Client: The site on this Helicobacter DUF4406 domain-containing protein mixes greasy helical side chains with charged and polar ones. How does a binder cover the first kind while satisfying the second?

The target is: MMIFVSSPYAAVLSSIKDEAEALSTITSLALDGCKAVVDMGYIPLSPVLAFEGVYNERTQRDCAIGASLEMLKKCDAIYIVRSPYNEYSQGMILEKELATRLNMLIYEGVRNGNTRL

The starting 94-residue minibinder is: SREELEKLLEELKERKEILEGFGEELDGLENPPIKEFVFEIFKDHSKSGSDEEADREKEEMYRPIEKEKSRLNKEIEREEEEVDRMIEEVERLL

The predicted pose of the binder on its target:
Amino acid sequence: MMIFVSSPYAAVLSSIKDEAEALSTITSLALDGCKAVVDMGYIPLSPVLAFEGVYNERTQRDCAIGASLEMLKKCDAIYIVRSPYNEYSQGMILEKELATRLNMLIYEGVRNGNTRL
Amino acid sequence: SREELEKLLEELKERKEILEGFGEELDGLENPPIKEFVFEIFKDHSKSGSDEEADREKEEMYRPIEKEKSRLNKEIEREEEEVDRMIEEVERLL
């Protein structure tokens, strides 16, 4: 069972002024989601981690979003990482809507009760 | 103290910038290339015989996203109004 890990990117960049800190937060959230999926006994797939250094977020953002949605269609379920940025993330909004339309099983939460911002 | 008020004012202005960034993120949902990707991905087995019918199906598929965007924009506006009131009060005390 392959589970798509949905986590924020651009919303974090717009919220944290220090780019290095923002990128570290983005990576940490994606890794937390992937680790939670592994602990469930399934295979994680994170577009955030998979596309690191591949798409230019300023000039190829729509391509990155489209690729993420195509990846989601190939997964069996979605895991939504909880964070303060979720509701305002363009990619996560679209990913959740597609998962709903596909009647995918939706997992959501913080791994093992540990929350880090 | 004056120093504490100046620090709070800076934090409030930073929060307002963050809220503006969230608004910009939500506005991206109306970007035509994004709407086209959503339609192409969501339509899967949909088949339309006309451009008018395809356009109608696109709007129907996107309606839940537009509803969520509208809800979130109202929350941002409410918080921006509160931050503006707090900025005015802090500036009055300085």

Consultant: We can judge each trial against the parent, the best design so far. All structures and binding effects here are computed, and none is measured.

Client: In binder helix 1, F22 rests on target S15 and Y88. E25 pairs with target R61 and touches S89 and Q90, while G28's backbone hydrogen-bonds to Q90. Categorise F22V, E25T and G28Q together: affinity-enhancing, reducing or neutral.

Consultant: Strongly affinity-reducing, as predicted, with no reliable pose. Losing aromatic packing may matter, but the three effects cannot be separated.

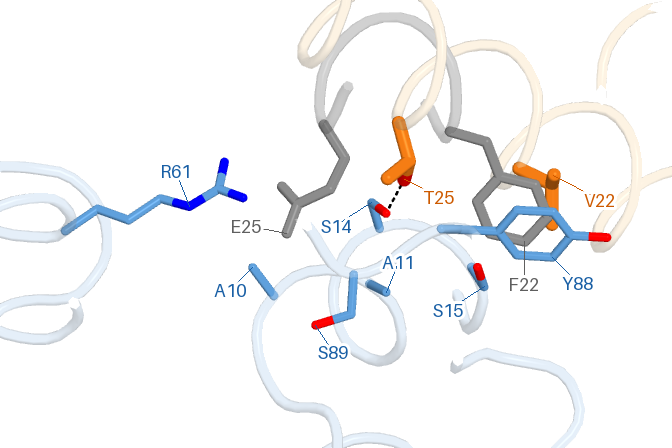
E25T and F22V near target S15, R61 and Y88, with old side chains gray, new ones orange and target residues blue. In every panel, a dashed line is a polar contact in that particular model; the text follows the consensus of the predictions, so the two can differ.

Client: Binder V38 in helix 2 touches target L94, and M61 in helix 3 touches target R101. Does combining E25L, V38T and M61K strengthen, weaken or preserve binding?

Consultant: Weakens it greatly, by this estimate, leaving no convincing complex. A hydroxyl beside leucine and a positive charge beside arginine are both suspects.

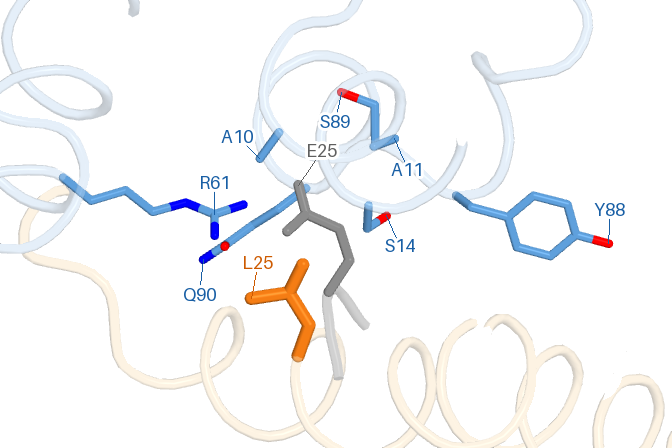
E25L, overlaid on the parent's pose, near target R61 and Q90.

Client: Binder I18 in helix 1 touches target S15, and E75 in helix 3 lies near target E87. True or false: with I18A, E25G and E75K, binding falls below the parent's.

Consultant: False; predicted binding improves, and all three carry forward. A18 and G25 hardly reach the target, while binder K75 and R71 both form salt bridges with E87. Turning repulsion into attraction plausibly helps, though no replacement is isolated. The bridge to target R61 appears dispensable.

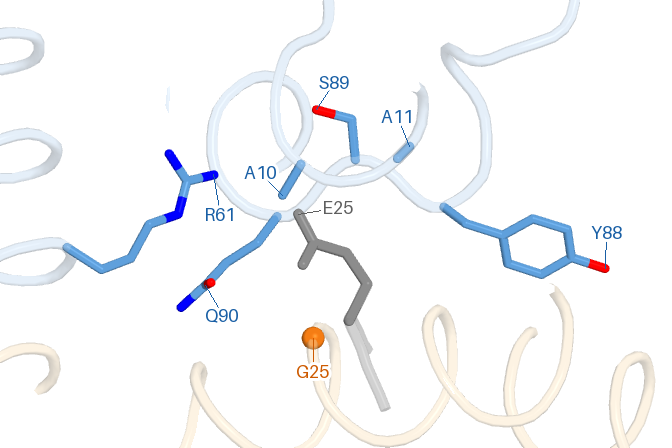
E25G near target R61, S89 and Q90.

Client: Binder I76 in helix 3 leans on target Y88. Is it correct that I76V outperforms this new parent?

Consultant: No; it is predicted to do far worse, with no dependable pose. Valine is one carbon smaller, so reaching the tyrosine ring may be important.

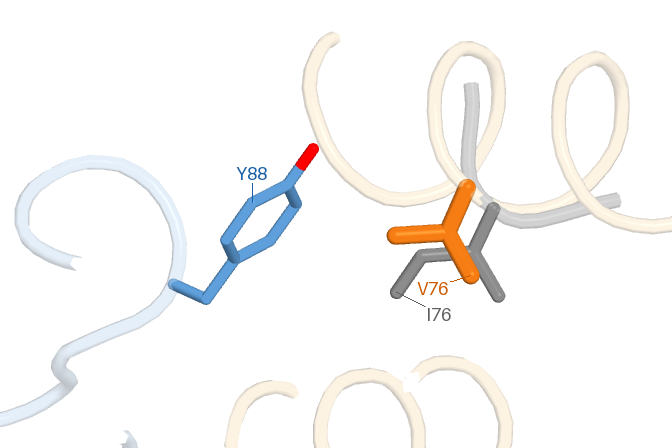
I76V beside target Y88.

Client: Binder F37 in helix 2 lies against target G66. How would you categorise F37Y?

Consultant: Sharply affinity-reducing in the prediction, and its placement is uncertain. The added hydroxyl may be awkward against the target helix, but no contacts establish that.

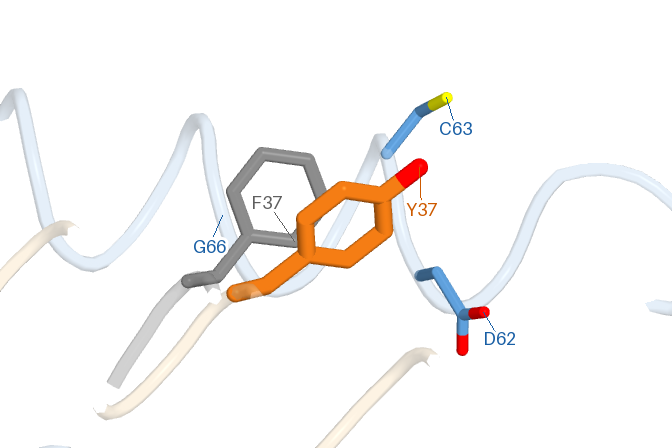
F37Y near target D62, C63 and G66.

Client: Binder F22 now covers target A11, S14 and Y88. What is your best estimate for F22R?

Consultant: Much weaker binding, by this estimate. Arginine keeps only Y88, and although binder L26 gains contact with that ring, binder E79 loses its hydrogen bond to it. This patch seems to prefer a broad nonpolar ring to a flexible charged chain.

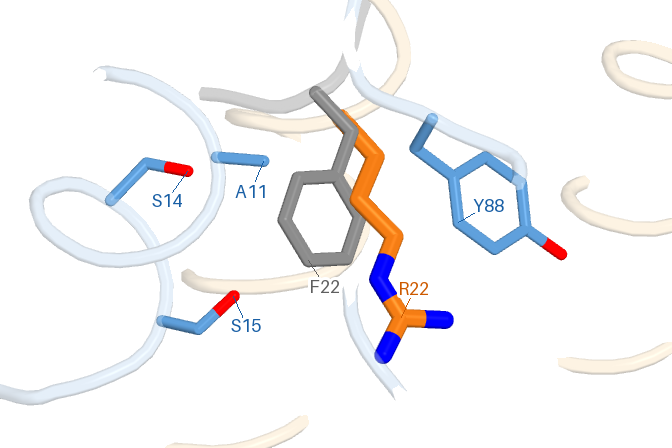
F22R near target A11, S14 and Y88.

Client: Binder F42 in helix 2 contacts target L98 and R101. True or false: F42D binds less well.

Consultant: True, far less well in the prediction, with no settled pose. Aspartate could in principle pair with arginine, but it is short and probably cannot replace the ring's hydrophobic cover.

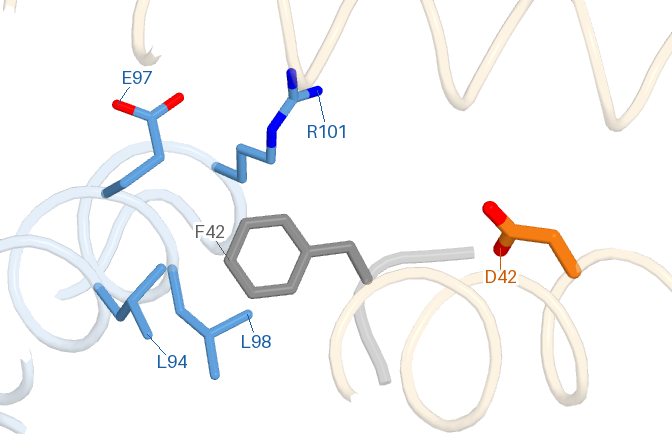
F42D, overlaid on the parent's pose, near target L98 and R101.

Client: Binder R71 in helix 3 forms a salt bridge with target E87. Does R71W outperform the parent?

Consultant: No; computed binding is far poorer, and no trustworthy arrangement emerges. Lost charge pairing or the bulky indole could be responsible.

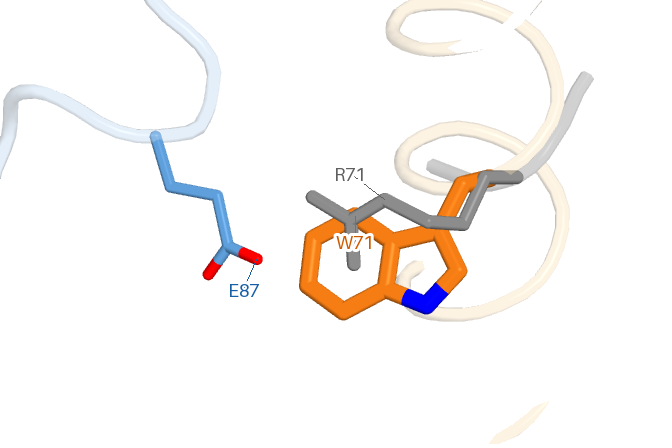
R71W, overlaid on the parent's pose, beside target E87.

Client: Binder K75 both touches and pairs with that same glutamate. Which category fits K75L?

Consultant: Heavily affinity-reducing, as modelled, without a reliable pose. This suggests that E87 rewards a positive partner, beyond the mere absence of repulsion.

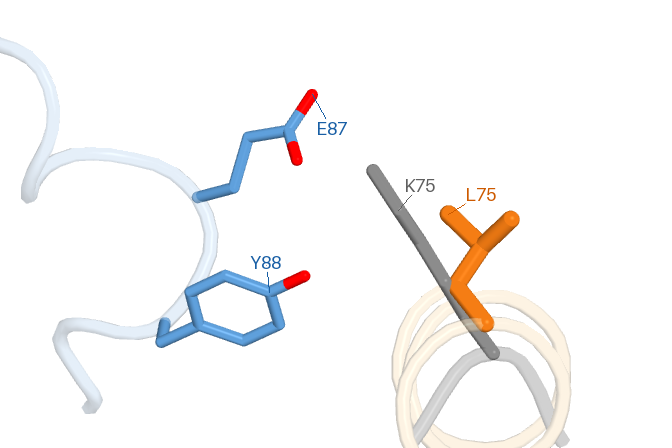
K75L near target E87 and Y88.

Client: Binder L29 in helix 1 touches target Q90 and L94, F42 covers target L98 and R101, and E79 in helix 3 hydrogen-bonds to target Y88. Do L29N, F42I and E79V together strengthen, weaken or preserve binding?

Consultant: They weaken it severely, by this estimate, and the complex is unresolved. Making one packing residue polar and shrinking another may erode the hydrophobic contact, but individual blame is uncertain.

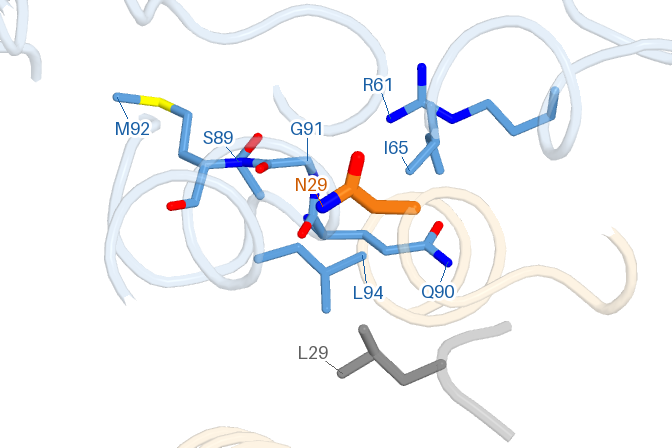
L29N, overlaid on the parent's pose, near target Q90 and L94.

Client: True or false: E79F alone, replacing that hydrogen-bond partner of target Y88, binds less well than the parent.

Consultant: True; the predicted loss is large. With no credible pose, I cannot tell whether the missing polar group or the added bulk matters.

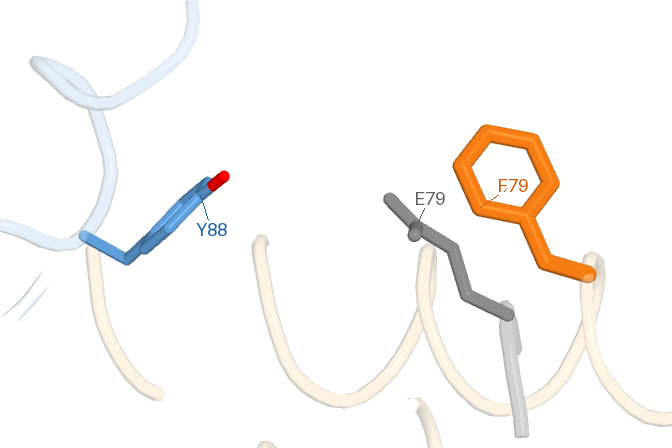
E79F beside target Y88.

Client: Binder I65 in helix 3 sits against target L94 and E97. Is it fair to say I65K outperforms the parent?

Consultant: No; it is expected to fall far short, and has no clear placement. Burying a charge against L94 probably costs more than pairing with E97 could return.

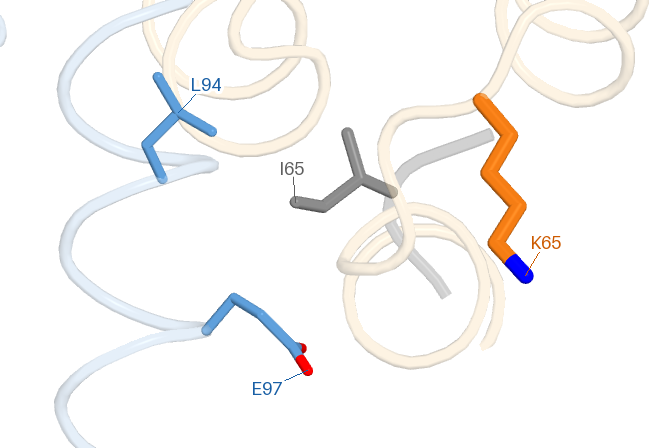
I65K, overlaid on the parent's pose, near target L94 and E97.

Client: Binder L26 in helix 1 grazes target Y88 and I93. In helix 2, I34 touches target D62 and I65, and F37 touches target G66. Categorise L26I, I34M and F37Y together.

Consultant: Affinity-reducing, as computed. I26 meets Y88, M34 keeps both partners and Y37 adds D62, while binder I41 trades target K73 for G66. The loss is milder than with F37Y alone, which these contacts do not readily explain.

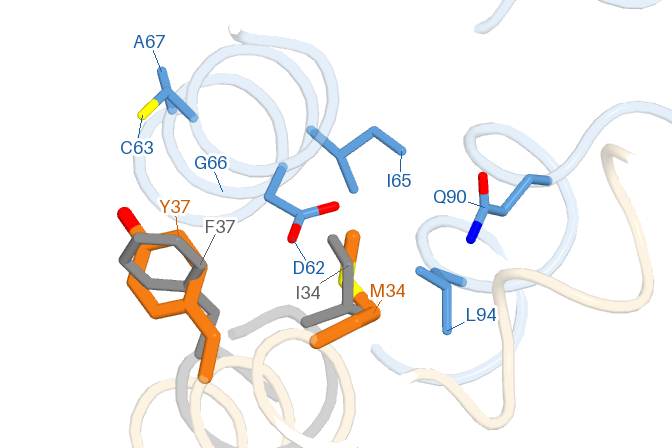
I34M and F37Y near target D62, I65 and G66.

Client: Binder G21 in helix 1 only brushes target S14. Your estimate for G21P?

Consultant: Predicted binding weakens drastically, with no secure pose. Proline lacks the backbone hydrogen that a helix uses, so it likely distorts the segment carrying binder F22.

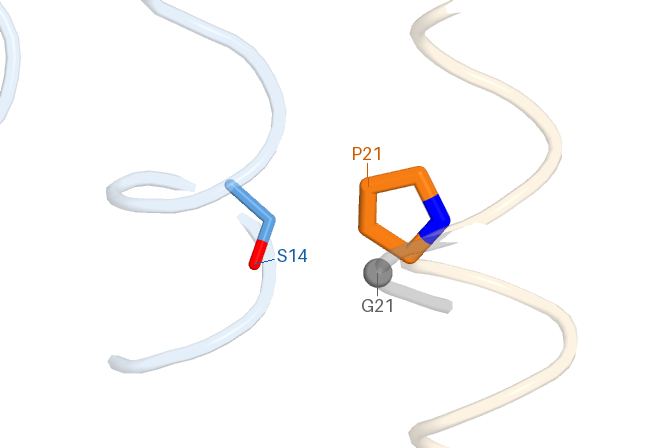
G21P beside target S14.

Client: Binder N31, in a loop, scarcely contacts target D62. True or false: N31S binds less well.

Consultant: False; it is predicted to bind better and becomes the parent. S31 hydrogen-bonds to D62, and binder E57 gains a salt bridge with target R101. The shorter side chain seems to position its hydroxyl well for the carboxylate.

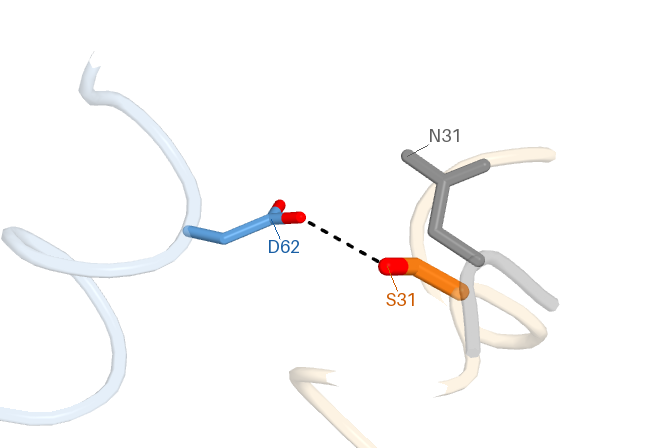
N31S beside target D62.

Client: Binder A18 skims target S14 and S15, G21 skims S14, and P33 in helix 2 touches target D62. Does the variant with A18E, G21A and P33K outperform the parent?

Consultant: No; predicted performance is on par, so the parent stays. E18 hydrogen-bonds to S15, A21 remains marginal and K33 still touches D62, but binder E57 loses its bridge. Gains and losses may cancel.

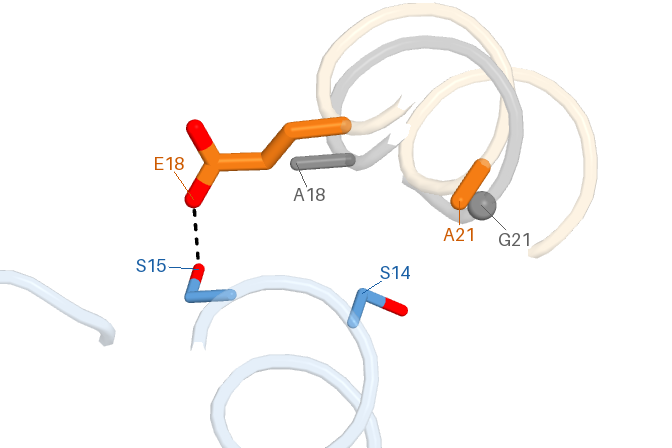
A18E and G21A near target S14 and S15.

Client: Categorise I34F, at the binder position touching target D62 and I65.

Consultant: Strongly affinity-reducing, by prediction. The ring keeps both and adds target L94, but binder V38 loses target L98, and binder I41 loses target E70 and K73. The extra bulk may unseat the rest of helix 2.

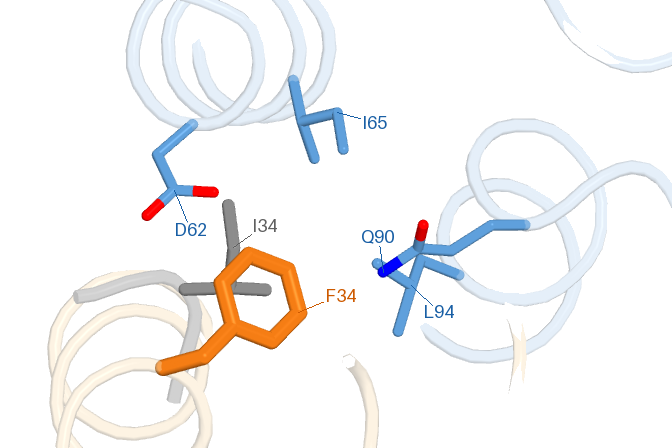
I34F near target D62, I65 and L94.

Client: Binder M61 rests against target R101. Does M61F strengthen, weaken or preserve binding?

Consultant: Strengthens it greatly, by this estimate, and it carries forward. F61 reaches target L94, E97, L98 and R101, while binder I34 gains L94 and I41 gains L98. The ring probably fills hydrophobic space that methionine leaves open. Binder E79 loses its hydrogen bond to target Y88, so that bond seems inessential.

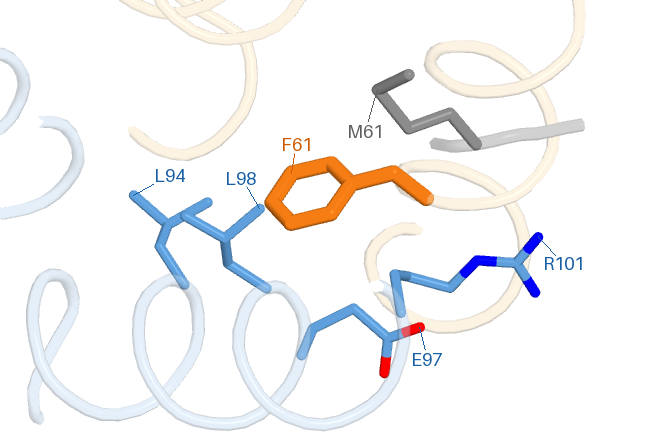
M61F among target L94, E97, L98 and R101.

Client: Binder G25 just grazes target Q90. True or false: G25A binds less well.

Consultant: False; modelled binding is about equal, and the parent is retained. Alanine only brushes target R61, Y88 and Q90, suggesting room for a methyl group but little reward.

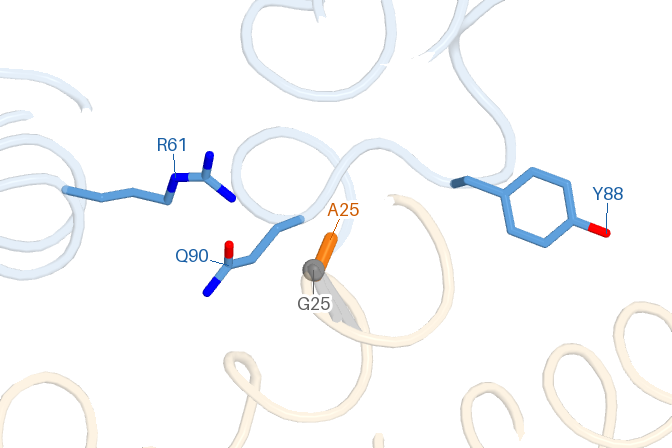
G25A near target R61, Y88 and Q90.

Client: Which design comes out best overall?

Consultant: The one carrying I18A, E25G, N31S, M61F and E75K, predicted to bind far better than the start, with a confidently modelled interface.

Its sequence is: SREELEKLLEELKERKEALEGFGEGLDGLESPPIKEFVFEIFKDHSKSGSDEEADREKEEFYRPIEKEKSRLNKKIEREEEEVDRMIEEVERLL

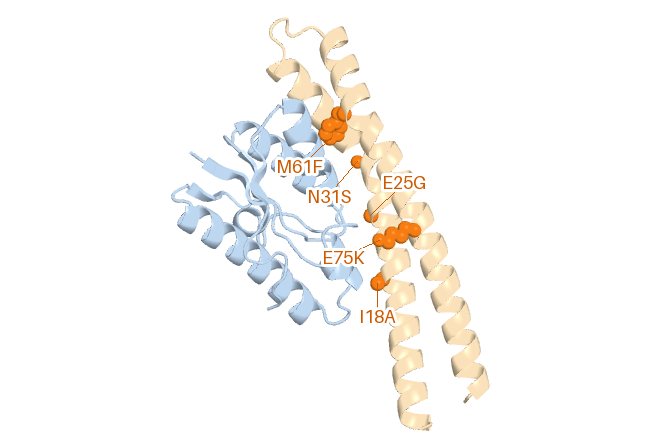
The final complex, with the target pale blue, the binder pale orange and side chains that differ from the start as orange spheres.

Client: So what does this target want from a binder?

Consultant: The predictions favor hydrophobic cover over the target helix bearing I93, L94 and L98, supplied by aromatic F42 and F61 and aliphatic L29, I34, I41 and I65 on the binder. Target Y88 is best served by binder F22, L72 and I76. Around this packing, they favor positive side chains at binder 71 and 75 for target E87, and a small hydrogen-bond donor at 31 for target D62. Glycine or alanine suits binder position 25.

They disfavor charges at binder 22, 42 and 65, proline at 21, tyrosine at 37, phenylalanine at 79 and a shorter side chain at 76. Added bulk appears useful where it preserves the surrounding fit: phenylalanine is favored at 61 but strongly disfavored at 34.